The target is a YbdD/YjiX family protein from Roseobacteraceae. Its site is a mostly helical surface, with aromatic side chains in the middle and charged ones around the rim. The binder is an antibody Fv.

Target: MASGPISSACMASDRRARSRALCGCIQAAADQTLSRSEQRRAVAFYKDPHSAQEIRQSDRERDERFWKAYRAYGDRAERLCR

Starting Fv: VH: QVQLQQSGPGLVKPSGTLSLTCAVSGASITSGSFLSWVRQSPGRGLEWIGGIRHTGRTSYSPSLKSRVTMSVDQPKNQFSLHLTSVTAADTAVYYCARYKGWSVYWGQGTLVTVSS VL: DIQLTQSPSSLSVSVGDRVTITCRASQAIINFLAWYQQKPGKAPKLLLYAASNLQSGVPSRFSGSGSGTDFTLTISSLQPEDFATYYCQHFLGSGFFGGGTKVEIK

Predicted complex (target, then binder):
Amino acid sequence: MASGPISSACMASDRRARSRALCGCIQAAADQTLSRSEQRRAVAFYKDPHSAQEIRQSDRERDERFWKAYRAYGDRAERLCR
Amino acid sequence: QVQLQQSGPGLVKPSGTLSLTCAVSGASITSGSFLSWVRQSPGRGLEWIGGIRHTGRTSYSPSLKSRVTMSVDQPKNQFSLHLTSVTAADTAVYYCARYKGWSVYWGQGTLVTVSS
Amino acid sequence: DIQLTQSPSSLSVSVGDRVTITCRASQAIINFLAWYQQKPGKAPKLLLYAASNLQSGVPSRFSGSGSGTDFTLTISSLQPEDFATYYCQHFLGSGFFGGGTKVEIK
């Protein structure tokens, strides 16, 4: 099971053992698509899910680059963690 | 106890402006809060309209973006919705909501009817 | 933007039945999905957050699963107070809701 910021945030919100496997899988997808600093930025979405919405609608170049990387992470996680 | 109290007129003429205010008690609308409006038309589901932070930063539904504005009044701990150029399709129950993280508190709902 | 499609749009069921409602996203949303219950004349009530986490005070017969694009809400044994309309909502973009699933008494 992969461990890191994504899996730790995922596990903090989940009460079942099957979710442990999923949390590790989405961390593995993050390791392939996001830098560690991008992973920490993505973890903030678990505490404030509406912040993802704000970043998606931002015109700032840094936010646009992050959003693209985040979408790649989501797509990888979907393929990997089916 | 966090409570959201809505106010504003329930009848608006076509081509007019729908205006609603949500007063929050029991919690501050400052950092950490996302302040949102959602509507539900008769026989249809829930539709997100948009939201605002206490700083004035907004996020709007793309389908309504050209007609919607939101504002916040920090001293009064209130936030407001304005929807312009209304038609009968805008007739709905309007809810305000305050999120902190995943937690959400809802206003009581206001039926707004668009009719001549 | 990311669309949510709920199915079925309505269910006719009996007390004690196992109820399964699905929500499908047009693009991957990882686990950024919430489920709500709404009774007539009332505001929606949060049931589950981050796809599978049960909100405080919600009975354990409610559960959620899924990640990516396919999500499921399950009621293991329907109770009389569970007749309501259920909505999913995602948070990656524009806060869109699914079309709703009305659970009715058979």

All structures and outcomes here are computed, and none has been checked by experiment. Binder residues are marked HC (heavy chain) or LC (light chain) and numbered sequentially along each chain; unmarked residues are the target's. Each variant is compared with the baseline, the best design so far.

## Variant 1: Two prolines

HC Arg53Pro/LC Ala28Pro replaces an arginine salt-bridged to Asp48 and Glu54 and an alanine lying against Gly74 and Glu78. Predicted binding is sharply reduced. No reliable pose emerges, so lost charge pairing and strained loops are only plausible explanations.

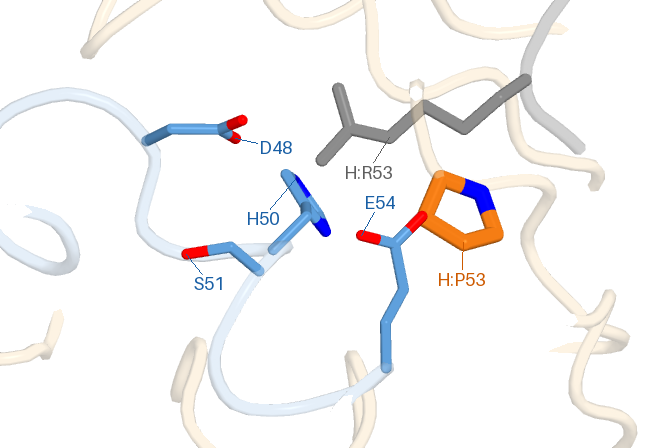
HC Arg53Pro, laid onto the earlier pose near Asp48 and Glu54, with the old side chain gray, the new one orange and target residues blue. These views use one predicted model apiece and draw its polar contacts as dashes; the text goes by what most predictions agree on, which may be fewer bonds.

## Variant 2: Two tyrosines

In HC Phe34Tyr/HC Lys100Tyr, the phenylalanine rests on His50, while the lysine has no steady partner. Predicted binding is reduced. HC Tyr34 adds a hydrogen bond to Gln53, but light-chain packing against Tyr46, Gly74 and Glu78 loosens, which may outweigh it.

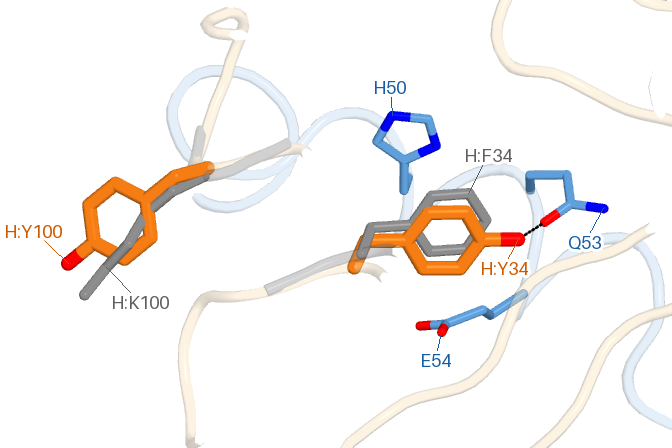
HC Phe34Tyr/HC Lys100Tyr with His50, Gln53 and Glu54.

## Variant 3: Serine and arginine

HC Phe34Ser/LC Asn31Arg shrinks that same ring on His50 and replaces an asparagine that grazes Tyr46. Predicted binding is improved, and this becomes the baseline. HC Ser34 still meets His50, and LC Arg31 forms a salt bridge with Asp14. Reaching that acidic loop probably helps, though either mutation could be responsible.

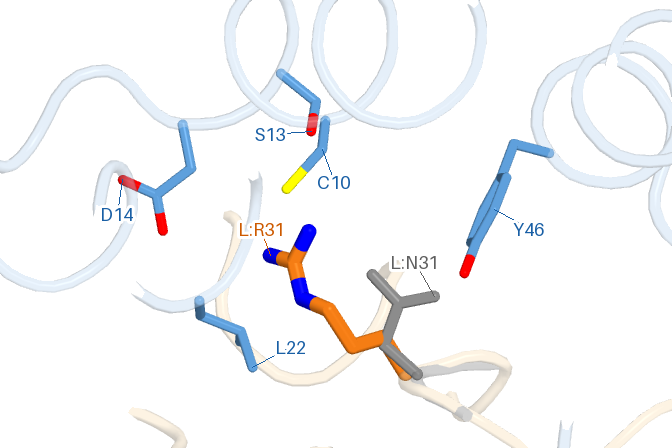
LC Asn31Arg with Ser13, Asp14 and Tyr46.

## Variant 4: The CDR3 loops

HC Tyr99Ile/LC Phe96Leu removes two rings, the first against His50 and the second without lasting target contact. By the model, the variant is far less likely to bind. It cannot be placed confidently; perhaps the rings help shape these loops.

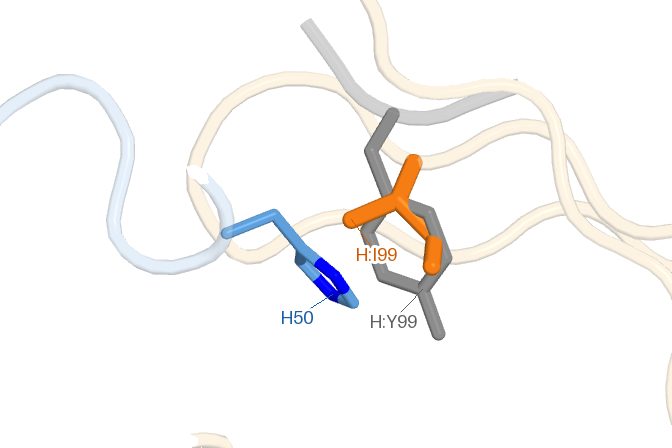
HC Tyr99Ile beside His50.

## Variant 5: Around Pro49

HC Gly101Asn/LC Phe32Trp enlarges a glycine brushing Lys47 and Pro49, and a phenylalanine seated among Phe45, Tyr46, Pro49 and Ala52. Predicted binding is greatly reduced. LC Trp32 hydrogen-bonds to Tyr70 but loses Pro49 and Ala52, suggesting that the indole is too bulky to sit as the smaller ring does.

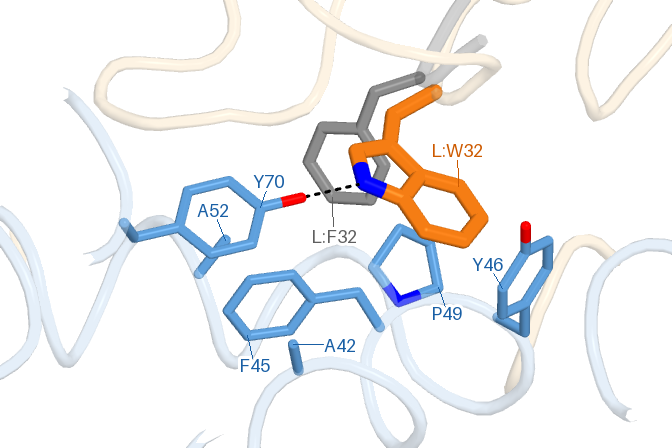
LC Phe32Trp among Phe45, Tyr46, Pro49 and Tyr70.

## Variant 6: Lysine and leucine

LC Ile30Lys/LC Asn53Leu changes an isoleucine covering Tyr73 and Gly74 and an asparagine hydrogen-bonded to the Ser13 backbone. The model finds binding much less likely and offers no dependable pose. Burying a charge and removing a polar partner could both be costly.

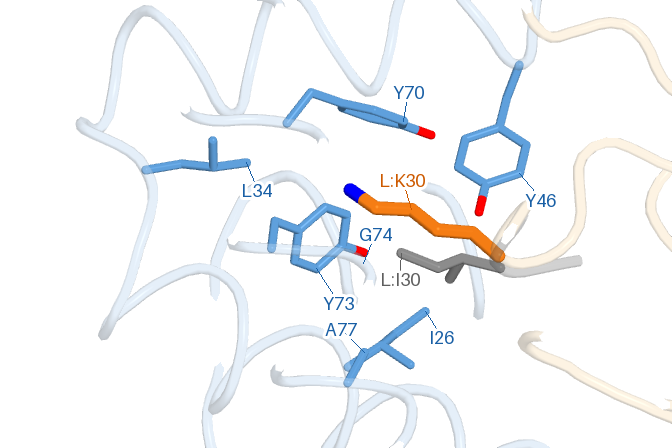
LC Ile30Lys, laid onto the earlier pose near Tyr46, Tyr73 and Gly74.

## Variant 7: Position 32 in each chain

HC Gly32Asn/LC Phe32Met alters a glycine with no regular contact and the ring among Phe45, Tyr46, Pro49 and Ala52. Predicted binding is greatly improved, and both mutations join the baseline. LC Met32 keeps Phe45, Tyr46 and Pro49, while HC Asn32 just reaches Asp48. Flexible, nonpolar methionine may fit this patch better than a rigid ring, but the contacts do not explain so large a gain or show which mutation supplies it.

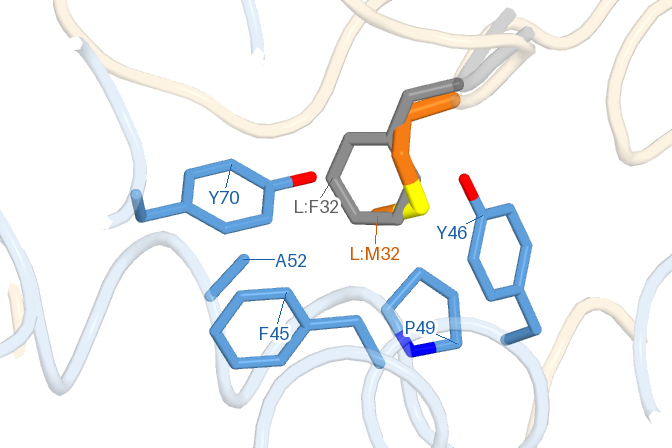
LC Phe32Met among Phe45, Tyr46 and Pro49.

## Variant 8: The CDR-H2 arginines

HC Arg53Tyr/HC Arg57Thr removes one arginine paired with Asp48 and Glu54, and another that lies on Glu54 and pairs with Asp63 near Arg60. Predicted binding is reduced. HC Tyr53 packs broadly and hydrogen-bonds to Asp48, and HC Thr57 meets Glu54 and Gln57, but neutral contacts apparently cannot replace the salt bridges.

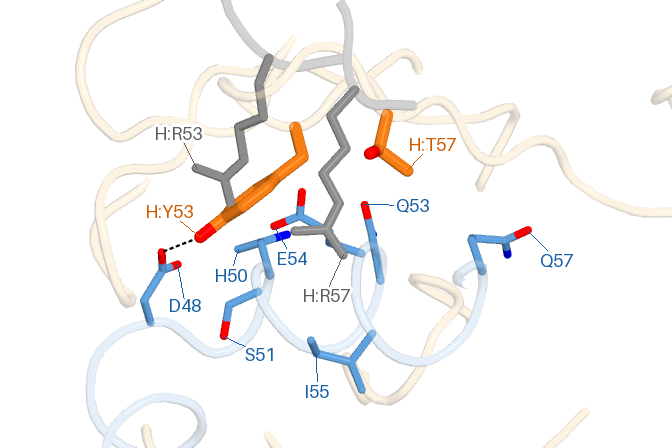
HC Arg53Tyr/HC Arg57Thr with Asp48, Glu54 and Gln57.

## Variant 9: Leucine and tyrosine

In HC Tyr60Leu/LC Phe91Tyr, the old tyrosine's backbone bonds to Gln57, and the phenylalanine covers Pro49 and His50. This variant is less likely to bind, by the model. Those contacts persist, but LC Tyr91 loses a main-chain hydrogen bond with Gln53, possibly shifting to accommodate its hydroxyl.

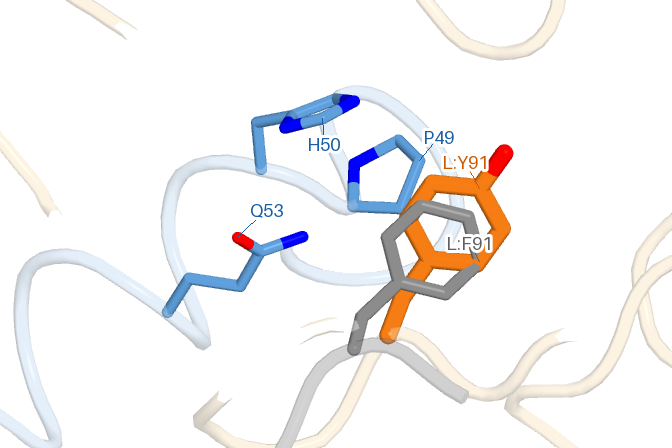
LC Phe91Tyr with Pro49, His50 and Gln53.

## Variant 10: Two isoleucines

HC Ser59Ile/LC Leu92Ile changes a serine against Glu54 and a leucine against Ala52, Trp67 and Tyr70. Predicted binding is strongly reduced. HC Ile59 adds Gln53 and Gln57, whereas LC Ile92 loses Ala52. Branching close to the backbone may fit poorly at either position.

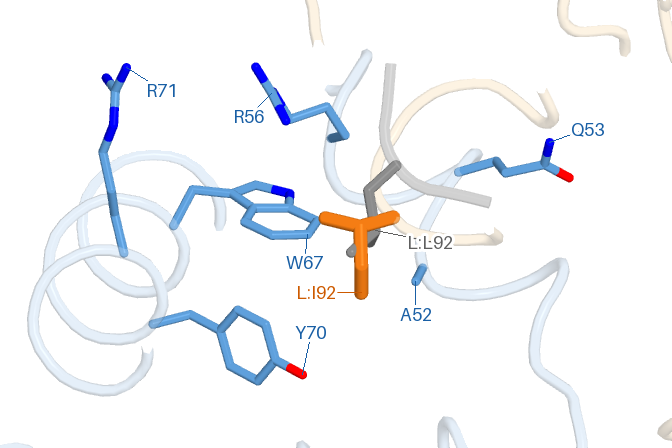
LC Leu92Ile with Ala52, Trp67 and Tyr70.

## Variant 11: Serine and leucine

HC Tyr60Ser/LC Ile30Leu replaces residues whose backbones bond to Gln57 and Tyr46, respectively. Binding becomes far less likely in the model. HC Ser60 keeps its bond; LC Leu30 gains Tyr70 but loses the bond to Tyr46. Isoleucine's shape may help position CDR-L1.

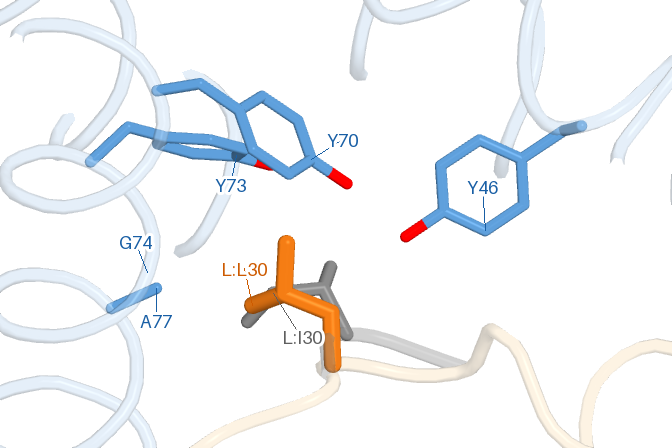
LC Ile30Leu with Tyr46, Tyr70 and Tyr73.

## Variant 12: Two heavy-chain aromatics

HC Tyr60Met/HC Trp102Phe changes the tyrosine by Gln57 and a tryptophan that lies on Tyr46 and Pro49, donating a hydrogen bond to the Tyr46 backbone. Predicted binding is much reduced. HC Met60 holds Gln57 and HC Phe102 keeps the packing, so the missing indole NH is the likelier cause.

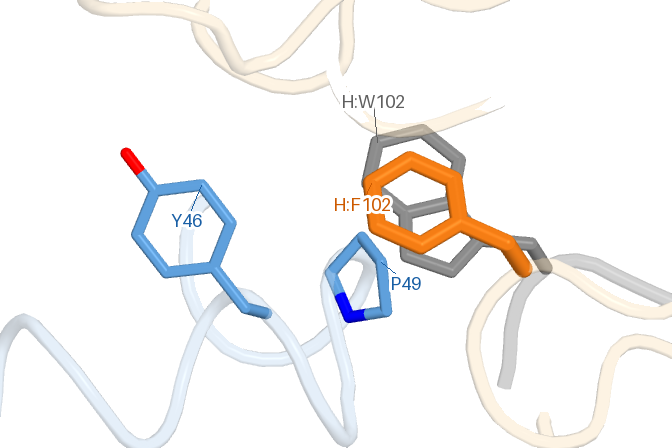
HC Trp102Phe with Tyr46 and Pro49.

## Variant 13: Two serines

HC Ser36Pro/HC Ser59Asn replaces one serine skimming His50 and another against Glu54. By the model, binding is less likely. HC Pro36 now packs against His50 and HC Asn59 retains Glu54, so the contacts leave the loss unexplained.

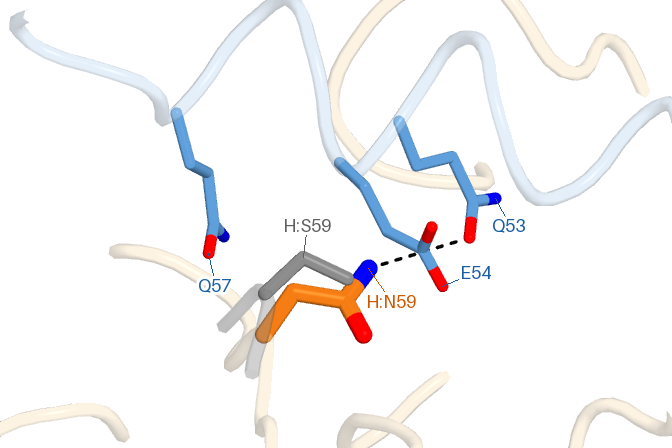
HC Ser59Asn with Gln53, Glu54 and Gln57.

## Variant 14: Glutamate and asparagine

LC Met32Glu/LC Gly93Asn changes the methionine on Phe45, Tyr46 and Pro49 and a glycine whose backbone bonds to Gln53. Predicted binding is sharply reduced. Those contacts vanish, as LC Glu32 bonds to Tyr70 and LC Asn93 meets Arg56. A carboxylate probably suits this nonpolar patch poorly.

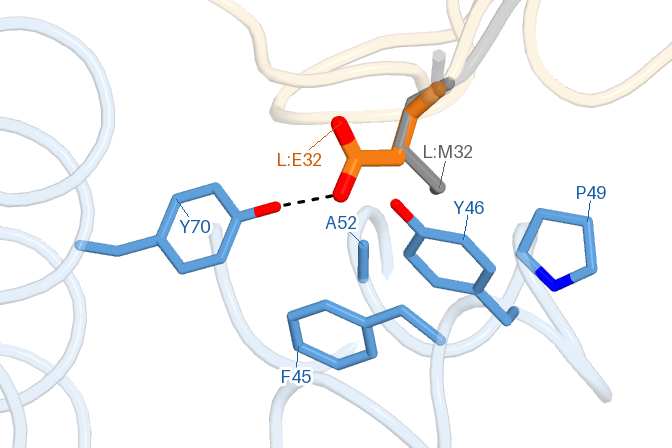
LC Met32Glu with Phe45, Tyr46, Pro49 and Tyr70.

## Variant 15: The CDR2 loops

HC Arg57Asn/LC Ser52Tyr replaces the arginine paired with Asp63 and a serine lightly touching Asp14 and Ala17. The variant is predicted to be less likely to bind. HC Asn57 finds no stable partner, and new packing of LC Tyr52 against Leu22 seemingly fails to compensate.

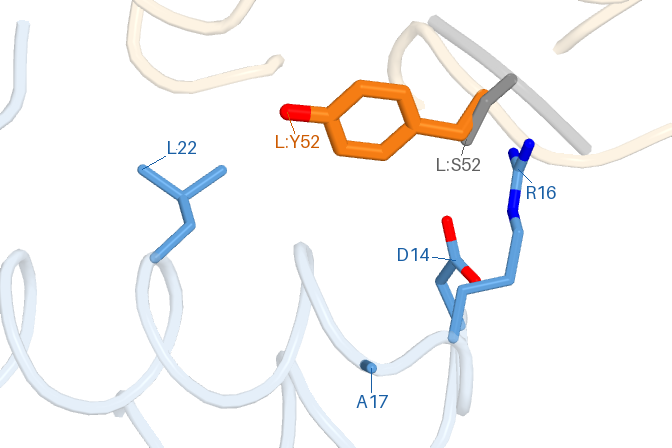
LC Ser52Tyr with Asp14, Ala17 and Leu22.

## Variant 16: Glycine and tryptophan

HC Arg53Gly/HC Arg57Trp exchanges the arginines that engage Asp48, Glu54 and Asp63. Predicted binding is greatly reduced. HC Trp57 spreads over His50, Gln53 and Glu54, but HC Gly53 makes no steady contact. The acidic patch presumably misses its countercharges.

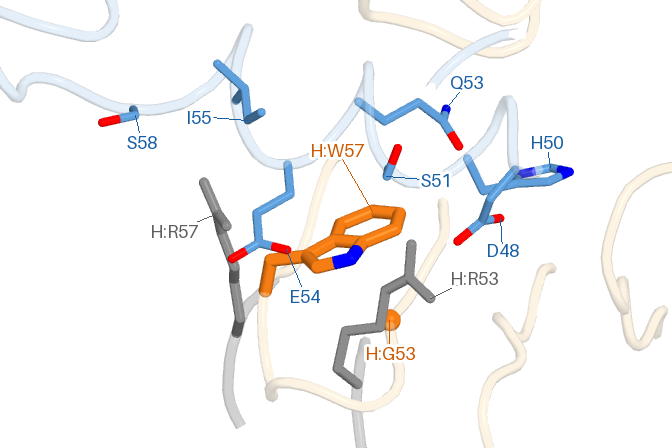
HC Arg53Gly/HC Arg57Trp with Asp48, His50, Gln53 and Glu54.

## Variant 17: Leucine and threonine

HC Arg53Leu/HC Arg57Thr replaces the same salt-bridging pair. The model makes binding far less likely. HC Leu53 rests on Glu54, which HC Thr57 hardly reaches. Variant 8 differs only in having HC Tyr53 and suffers less, probably thanks to its wider packing and bond to Asp48.

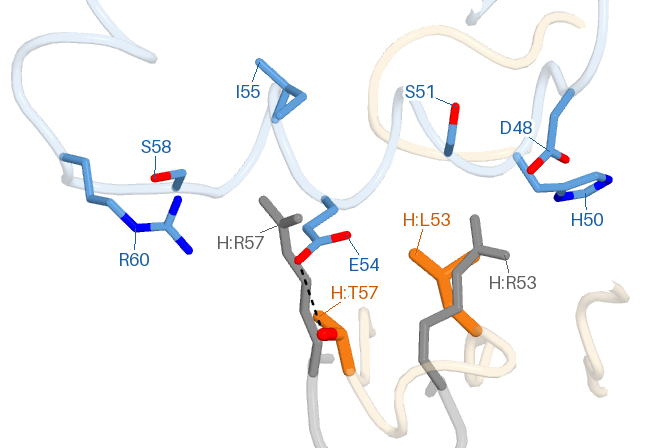
HC Arg53Leu/HC Arg57Thr with Asp48 and Glu54.

## Variant 18: The edge of CDR-L1

LC Gln27Asp/LC Ala28Gln changes a glutamine grazing Arg71 and an alanine that sits on Gly74 with its backbone bonded to Arg71. Predicted binding is strongly reduced. LC Gln28 trades that bond for others to Glu78 and the Gly74 backbone, while LC Asp27 lands near Asp75, where repulsion is likely.

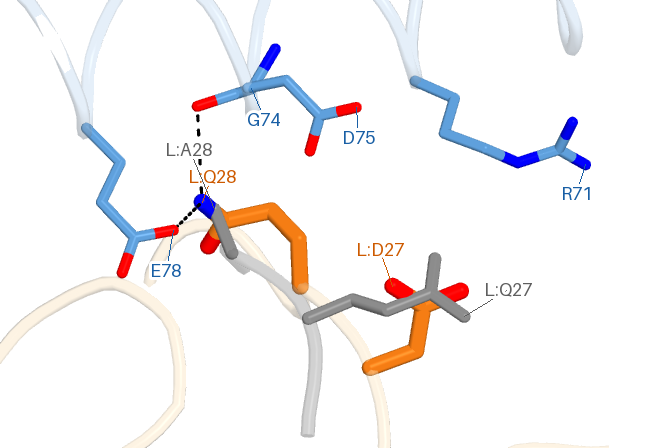
LC Gln27Asp/LC Ala28Gln with Arg71, Gly74, Asp75 and Glu78.

## What the target wants

The best design is variant 7, carrying HC Gly32Asn/HC Phe34Ser/LC Asn31Arg/LC Phe32Met. Its predicted binding is greatly improved over the start, with a confidently modelled interface.

Final Fv: VH: QVQLQQSGPGLVKPSGTLSLTCAVSGASITSNSSLSWVRQSPGRGLEWIGGIRHTGRTSYSPSLKSRVTMSVDQPKNQFSLHLTSVTAADTAVYYCARYKGWSVYWGQGTLVTVSS VL: DIQLTQSPSSLSVSVGDRVTITCRASQAIIRMLAWYQQKPGKAPKLLLYAASNLQSGVPSRFSGSGSGTDFTLTISSLQPEDFATYYCQHFLGSGFFGGGTKVEIK

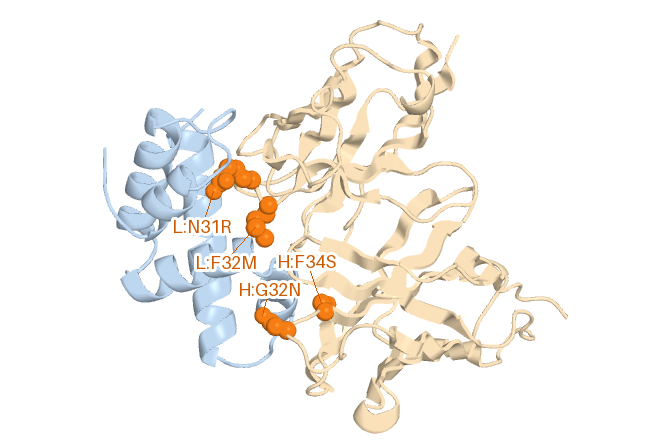
The final complex, with the target pale blue, the binder pale orange and side chains that differ from the start as orange spheres.

In the middle of the site, the predictions favor closely fitted nonpolar side chains: LC Met32 on Phe45, Tyr46 and Pro49, LC Ile30 on Tyr73 and Gly74, and LC Leu92 on Ala52, Trp67 and Tyr70. The rings of LC Phe91 and HC Tyr99 cover His50, and HC Trp102 supplies a hydrogen bond to the Tyr46 backbone.

At the rim they favor arginine, with HC Arg53 facing Asp48 and Glu54, and HC Arg57 facing Asp63. LC Arg31 ends up bonded to Ser13 and lying on Tyr46, so its earlier salt bridge may be dispensable.

They disfavor neutralizing the CDR-H2 arginines, putting charge at LC 30 or LC 32, adding bulk at LC 32, and placing an acid near Asp75. Since the mutations come in pairs, these assignments are mostly inferences. Still, even variants with conservative swaps in the middle fare poorly, and extra contacts alone do not ensure better predicted binding.